The target is bacterial hypoxanthine phosphoribosyltransferase.

Target sequence: MPAPRPGYVLVAEKEIAARVAELGRAITRDYGETNLVLVGVLQGAIPFVADLMRALPIDLTVDFLRASSYGSGTTSSGTVHLAADLSVDIADRHVLIVDDIVDTGHTLAALKRELEARRPRSVRTCVLLDKTGRREIEVTIDYVGFTIPNVFVVGYGLDYDGLYRNLPHVATLEGI

Starting binder sequence: SEDEIEKAMKKIQNAMNDILEELHKMAPTNPEAKELFKELLKVFKPFSEFFQKFKEERRRRRQ

This is the structural model for those sequences.
């Protein structure tokens, strides 16, 4: 009984590097010298935040949050439970949520509402992967890395059972 | 209109995705499905990149 293993490389390391540079230029153009707060969503967005923040040649604050591991951090009311909250006060700040993947949109929408309730100046969203065919609600995604098919993926922060986050690329998972 | 074109591109992307999902499910036991998955990805990726740029350009013009 073979364990699930990474398979076909959907997004290569060089593709990710090139797209992160493009996103960095677009974000720099859109925000300028606003002292932007990047909010990374633990744990999957760690590599993406690490690369993206270094592509932003502007004054920047970086912080992280983590949604609850059970129920994906959402409730039936569309609110989110945070297992780890921000350390930075975001009142009157420009905030960019940076996440690894969006599929149904529920968690991302709930995170956006949660942060909006703290009276920031703005909240926008950036995701590395936009998964086709899983969206259940309308949610604006202001910056998209790549659109991918509805297949399970690992690598570049994305895991299966805590494994494969350290791959330098995004790959399918075989054996599931 | 550009709205209608965008909706049409999304429908095409979703149709390619539906096929890719089925091929991926078959791939573990069907080498022909595995190869077709890879071939269709060569179409899906450039199409999705083009569509993303189209949406980004529309958003800039509407701001």
């Amino acid at each position: 009984m073979p364990a699930p293993r990474p398979g076909y490389v959907l997004v290569a390391e060089k593709e990710i590097a090139a797209r992160v540079a493009e996103l960095g230029r677009a974000i720099t153009r859109d925000y300028g010298e606003t002292n932007l707060v990047l909010v990374g969503v633990l744990q999957g967005a760690i590599p993406f935040v690490a690369d993206l923040m270094r592509a932003l040649p502007i004054d920047l604050t970086v912080d992280f949050l983590r949604a609850s591991s059970y129920g994906s951090g959402t409730t039936s009311s569309g609110t989110v439970h945070l297992a780890a909250d921000l350390s930075v006060d975001i009142a009157d700040r420009h905030v960019l949520i940076v996440d690894d993947i969006v599929d149904t949109g529920h968690t991302l929408a709930a995170l956006k509402r949660e942060l909006e309730a703290r009276r920031p100046r703005s909240v926008r969203t950036c995701v590395l992967l936009d998964k086709t065919g899983r969206r259940e609600i309308e949610v604006t995604i202001d910056y998209v890395g790549f659109t991918i098919p509805n297949v399970f993926v690992v690598g570049y922060g994305l895991d299966y059972d805590g494994l494969y986050r350290n791959l330098p690329h995004v790959a399918t998972l075989e054996g599931i | 209109s550009e709205d209608e074109i965008e909706k049409a591109m999304k429908k095409i992307q979703n149709a390619m995705n539906d096929i890719l999902e089925e091929l991926h499910k078959m791939a573990p036991t069907n080498p022909e499905a595995k190869e077709l998955f890879k071939e269709l990805l060569k179409v899906f990726k450039p199409f999705s990149e083009f569509f993303q740029k189209f949406k980004e350009e529309r958003r800039r013009r509407r701001q």

All structures and changes in binding described here come from computation, not measurement.

## Trial 1: Q13Y/F37S

Should I worry about what Q13Y/F37S does to binding?

Yes, binding is predicted to be far worse, so the starting sequence remains the working design. Binder Gln13, on helix 1, only grazes target Thr132 and Thr147, while binder Phe37, on helix 2, brushes target Tyr8 and Val151. The mutant cannot be placed reliably on the target, so its contacts offer no explanation.

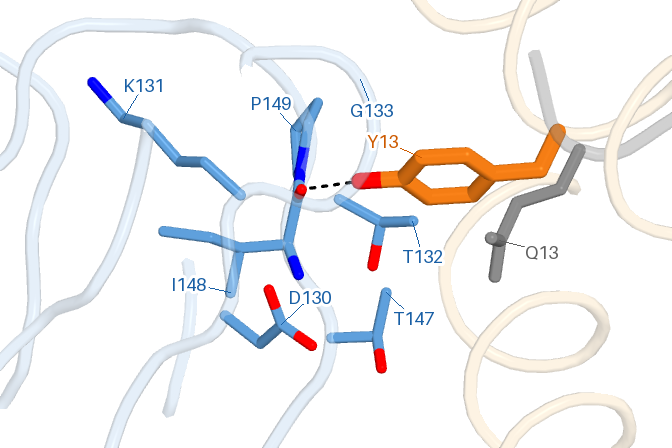
Q13Y near target Thr132, Gly133 and Thr147, with the old side chain gray, the new one orange and target residues blue. Here and below, any dashes link polar atoms that lie close in one sampled model; the text goes by what most predictions agree on, which may be fewer bonds.

## Trial 2: N17S/Q52L

Imagine a binder that differs from the working design only by N17S/Q52L. How would its affinity compare?

Its predicted affinity is higher, and it becomes the working design. Ser17 keeps asparagine's hydrogen bond to the target's Asn150 backbone but rests against Pro149 instead of Thr132. Leu52, like glutamine, meets target Val144, plausibly a better match for a nonpolar side chain. Binder Gln13 and Asn14 gain hydrogen bonds to the target's Thr132–Gly133 loop, perhaps because serine leaves more room. Either mutation could account for the gain.

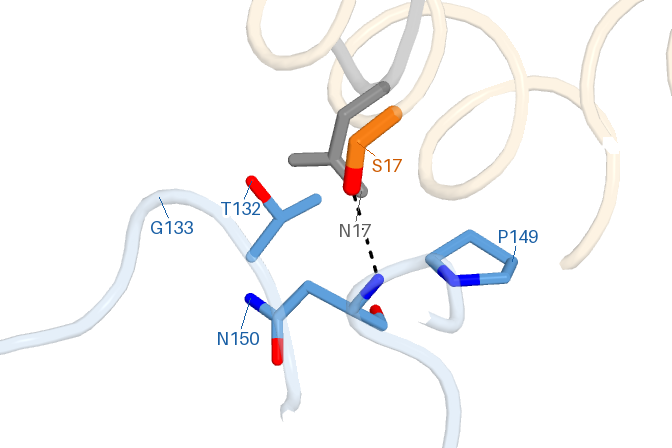
N17S with target Thr132, Pro149 and Asn150.

## Trial 3: K10N/L52A

Would I regret ordering K10N/L52A?

Probably, since modelled binding gets worse. Binder Lys10 hydrogen-bonds to target Thr132 and binder Leu52 lies against target Val144, but neither shorter replacement keeps a steady contact. The salt bridge from binder Glu56 to target Arg19 also disappears. Lost reach at either position may be responsible.

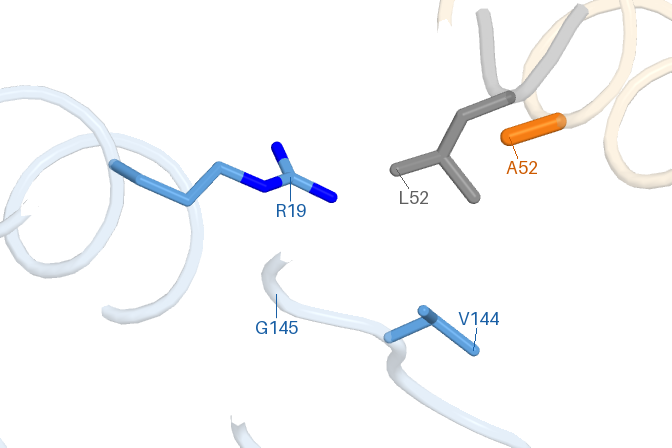
L52A with target Arg19, Val144 and Gly145.

## Trial 4: F44Y/L52A

Which label fits F44Y/L52A: beneficial, detrimental or neutral?

Strongly detrimental, by prediction. Binder Phe44 nestles among target Thr132, Thr147, Ile148 and Pro149. Tyrosine adds a hydrogen bond to the Ile148 backbone but leaves Thr132, and binder Gln13 and Asn14 lose bonds to that loop. Ala52 again gives up target Val144. The drop exceeds that of K10N/L52A, suggesting that the added hydroxyl fits poorly.

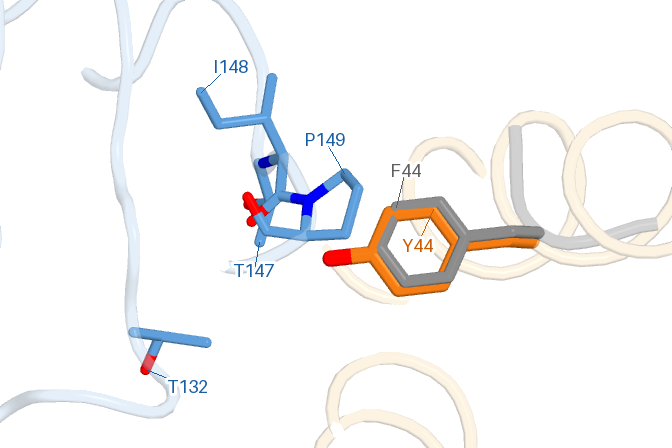
F44Y with target Thr132, Thr147, Ile148 and Pro149.

## Trial 5: Q13E/L52E

Is Q13E/L52E likely to improve, impair or maintain binding?

It is expected to impair binding. Glu13 preserves glutamine's contacts with target Thr132 and Thr147, and Glu52 still meets target Val144, but binder Arg59 lets go of target Asp142. One possible cost is that the new carboxylates must shed water, especially beside the nonpolar valine.

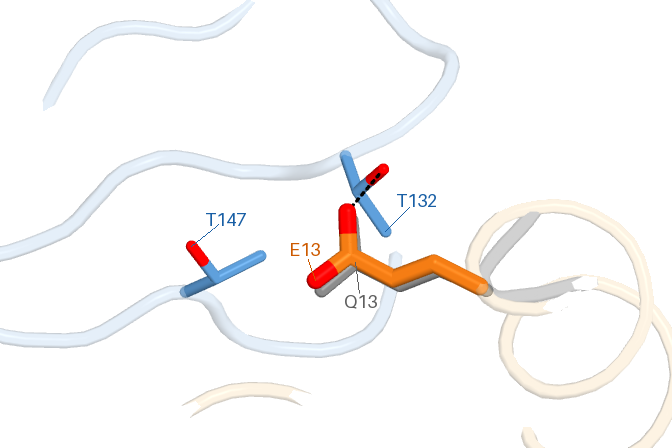
Q13E with target Thr132 and Thr147.

## Trial 6: F37L/K45V

Is F37L/K45V any cause for concern?

Yes, computed binding falls sharply. Binder Lys45 hydrogen-bonds to the target's Leu10 backbone and forms a salt bridge with its Glu15. Short, uncharged valine can do neither and only skims Leu10. Leu37 loses the phenyl ring's contact with target Thr172, which binder His24 also leaves. Both mutations may contribute.

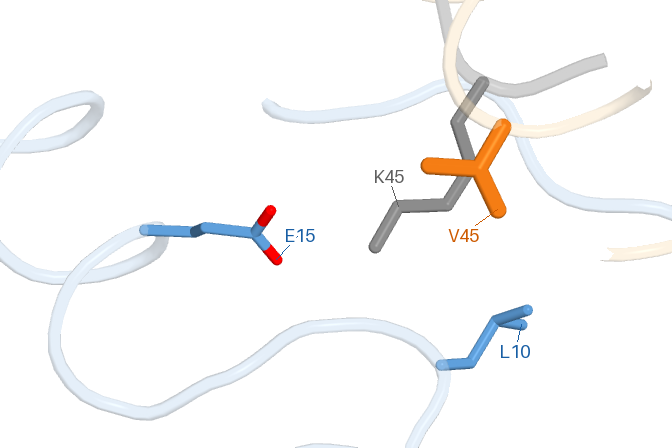
K45V with target Leu10 and Glu15.

## Trial 7: Q13Y/S48A

Suppose the working design changes only by Q13Y/S48A. What happens to affinity?

It is predicted to fall. Tyr13 trades glutamine's hydrogen bond to target Thr132 for bonds to the backbone of Thr132, Gly133 and Ile148. Ala48 meets target Thr147 more fully than serine does. However, binder Asn14 loses its hydrogen bonds and binder Phe44 leaves Thr132, so the bulky tyrosine may gain its contacts at its neighbours' expense.

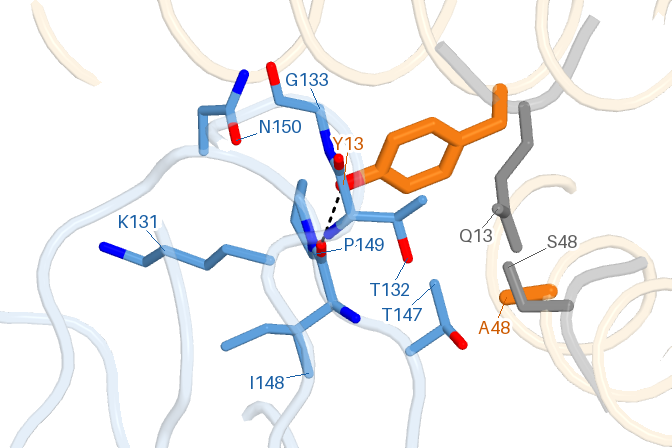
Q13Y/S48A with target Thr132, Gly133, Thr147 and Ile148.

## Trial 8: S48H/E56I

As far as binding goes, is S48H/E56I an order I would regret?

Probably, as the prediction is far worse. Binder Ser48 lightly touches target Thr147, and binder Glu56 pairs with target Arg19. Histidine might crowd the target's strand, and isoleucine cannot form the salt bridge, but without a trustworthy model of this complex those explanations remain guesses.

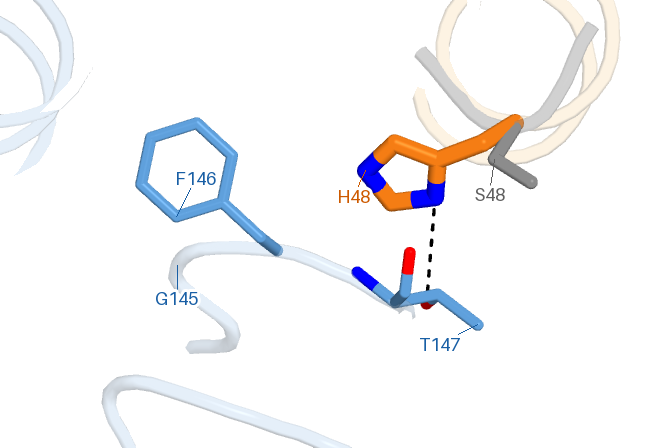
S48H with target Gly145, Phe146 and Thr147.

## Trial 9: F44S/S48L

Would you call F44S/S48L beneficial, detrimental or neutral?

Detrimental, according to the prediction. Ser44 retains none of the phenyl ring's contacts, and binder Asn14 loses its hydrogen bonds. One helical turn away, Leu48 reaches further than serine, lying against target Thr147 and Ile148. It may partly replace the missing ring's nonpolar surface, though not enough to offset the losses.

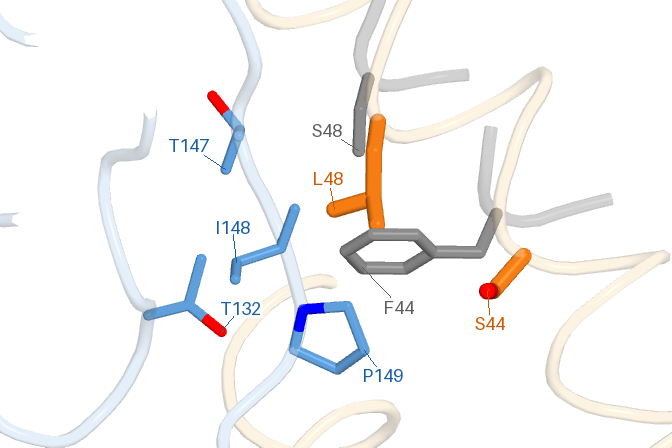
F44S/S48L with target Thr132, Thr147, Ile148 and Pro149.

## Trial 10: N14D/S48A

What is your estimate for N14D/S48A: improved, impaired or maintained binding?

Predicted binding improves, and both mutations join the working design. Asp14 keeps asparagine's hydrogen bonds to target Thr132 and the Gly133 backbone, while Ala48, like serine, only grazes target Thr147. These contacts do not explain the gain. A carboxylate may accept stronger hydrogen bonds, and alanine may stabilize helix 2, but neither mutation is tested alone.

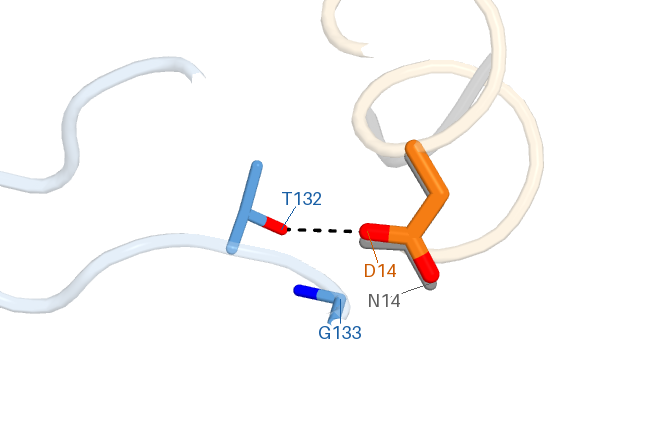
N14D with target Thr132 and Gly133.

## Trial 11: K38E/K53R

Should I be worried about binding with K38E/K53R?

No, modelled binding stays about the same, and the pair is not kept. Glu38 leans on target Tyr8 as lysine does, suggesting that charge matters little to this contact. Arg53 inherits lysine's mixed surroundings, with a salt bridge to target Glu22 and the like charge of target Arg19 nearby.

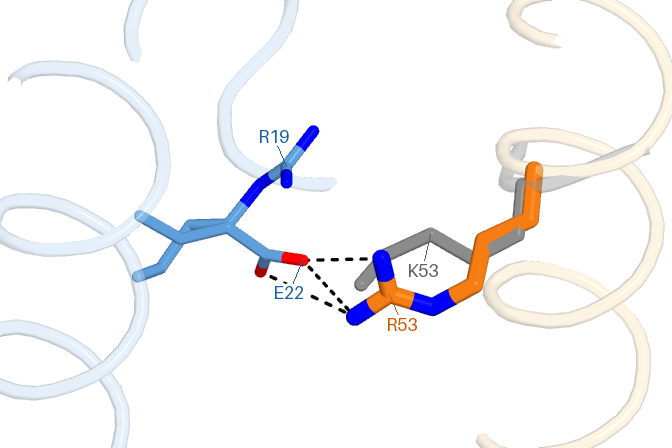
K53R with target Arg19 and Glu22.

## Trial 12: A8E/K38E

Picture the working design with only A8E/K38E added. How does its affinity compare?

Computed affinity is comparable, so the working design stands. Binder position 8 has no lasting contact with the target as either alanine or glutamate. Glu38 again preserves lysine's contact with target Tyr8, further evidence that this position tolerates either charge.

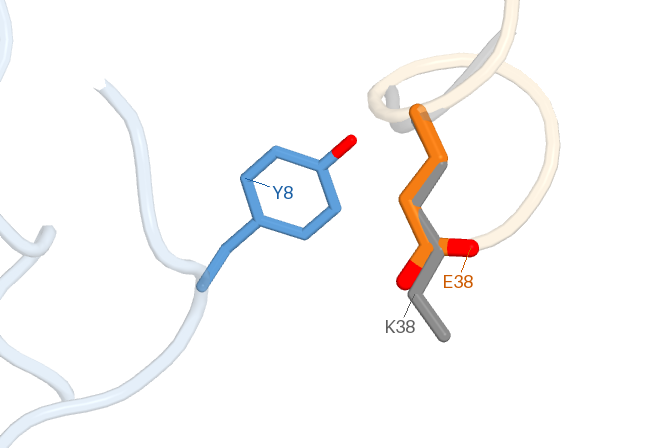
K38E with target Tyr8.

## Trial 13: D14N/L20F

Would I be sorry to have ordered D14N/L20F?

Probably, because binding is predicted to weaken. Asn14 keeps aspartate's bonds to target Thr132 and Gly133, and Phe20 takes over leucine's contact with target Pro149. Farther away, binder Arg59 loses its bond to the target's Asp142 backbone. The result fits a preference for charge at position 14, but the larger ring at 20 could equally be responsible.

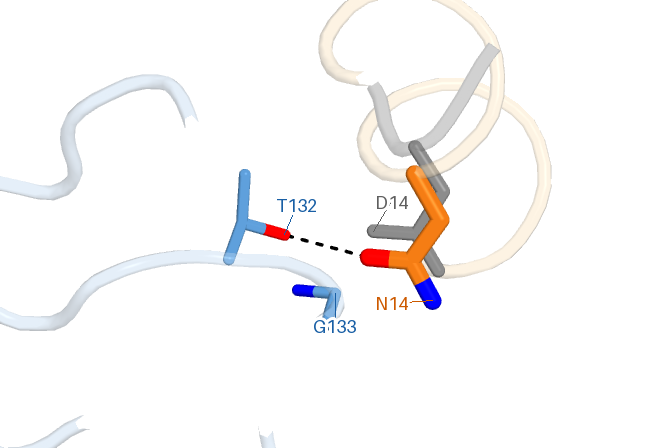
D14N with target Thr132 and Gly133.

## Trial 14: E49A/K53R

Is E49A/K53R best described as beneficial, detrimental or neutral?

Neutral in the prediction, and it is not carried forward. Neither Glu49 nor Ala49 steadily engages the target. Here Arg53 loses both lysine's salt bridge to target Glu22 and its closeness to target Arg19, so the lost attraction and the relieved repulsion may roughly cancel.

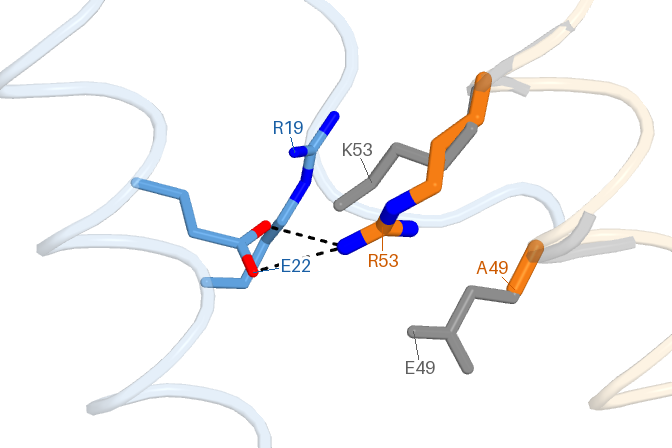
E49A/K53R with target Arg19 and Glu22.

## Trial 15: E21S/K53R

Do you expect E21S/K53R to improve, impair or maintain binding?

It is predicted to maintain binding, leaving the working design unchanged. Ser21 keeps glutamate's contact with target Asn150 and adds a hydrogen bond to its backbone. Arg53, like lysine, sits by target Glu22 and Arg19. The new bond brings no evident gain, perhaps because it merely replaces one to water.

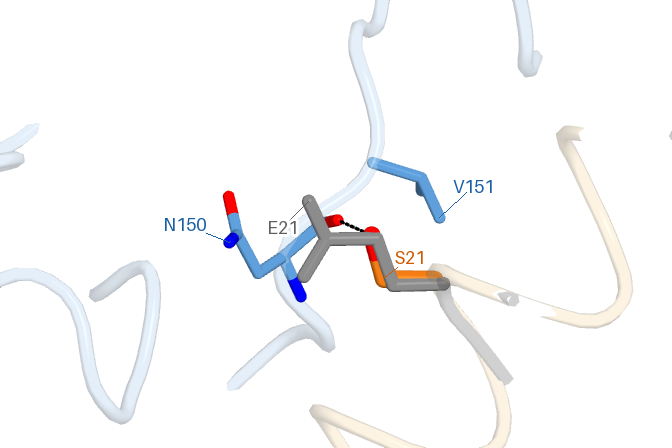
E21S with target Asn150 and Val151.

## Trial 16: D14V/F44L

Need I worry about binding with D14V/F44L?

Yes, a large loss is predicted. Val14 touches target Thr132 but cannot make aspartate's hydrogen bonds, and binder Gln13 loses its bond there too. Leu44 retains target Pro149 but not the ring's contacts with Thr132 and Ile148. Polar anchoring and nonpolar fit both appear to suffer.

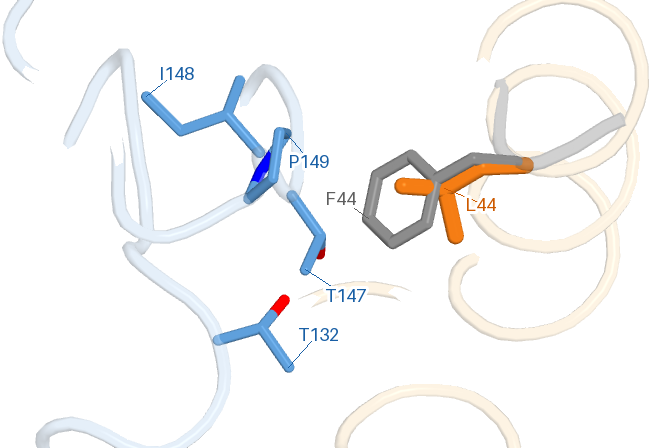
F44L with target Thr132, Ile148 and Pro149.

## Trial 17: E21H/F44V

If E21H/F44V is the only difference from the working design, how does affinity compare?

Predicted affinity is far lower. His21 exchanges glutamate's contact with target Asn150 for a hydrogen bond to its backbone. Val44 holds none of phenylalanine's contacts, and binder Gln13 loses its bond to target Thr132. Given the other variants at 44, the missing ring is the likelier cause.

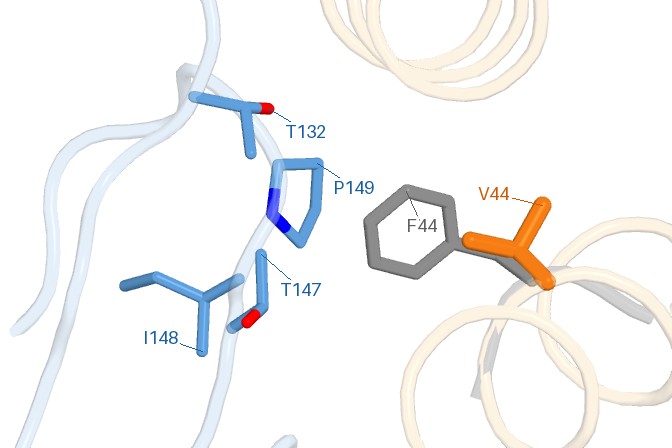
F44V with target Thr132, Ile148 and Pro149.

## What the target wants

The best design carries N14D/N17S/S48A/Q52L, from trials 2 and 10, and is predicted to bind better than the start, with a confidently modelled interface.

Final binder sequence: SEDEIEKAMKKIQDAMSDILEELHKMAPTNPEAKELFKELLKVFKPFAEFFLKFKEERRRRRQ

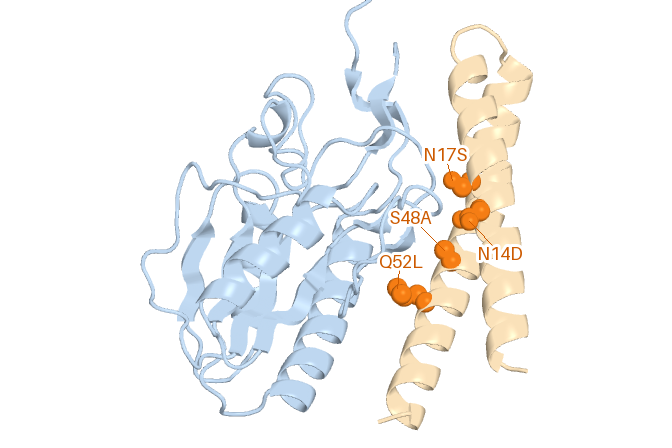
The final complex, with the target pale blue, the binder pale orange and side chains that differ from the start as orange spheres.

The predictions favor phenylalanine at binder position 44, set against target Thr132, Ile148 and Pro149. Every variant replacing it fares worse, though each carries a second mutation. On helix 1, they favor hydrogen-bonding Gln13 and Asp14 at the target's Thr132–Gly133 loop, with small Ser17 and aliphatic Leu20 beside its Pro149.

On helix 2, they favor a small residue at 48 and nonpolar Leu52 against target Val144. They also support keeping aromatic Phe37, along with Lys45 and Glu56 opposite target Glu15 and Arg19, respectively. Binder positions 8, 38, 49 and 53 tolerate the substitutions tried, as 21 does serine.

The paired results argue against tyrosine at 13, alanine or glutamate at 52, and removing the charges at 45 or 56. They also caution against adding a hydrogen bond at the cost of the existing ones around target Thr132.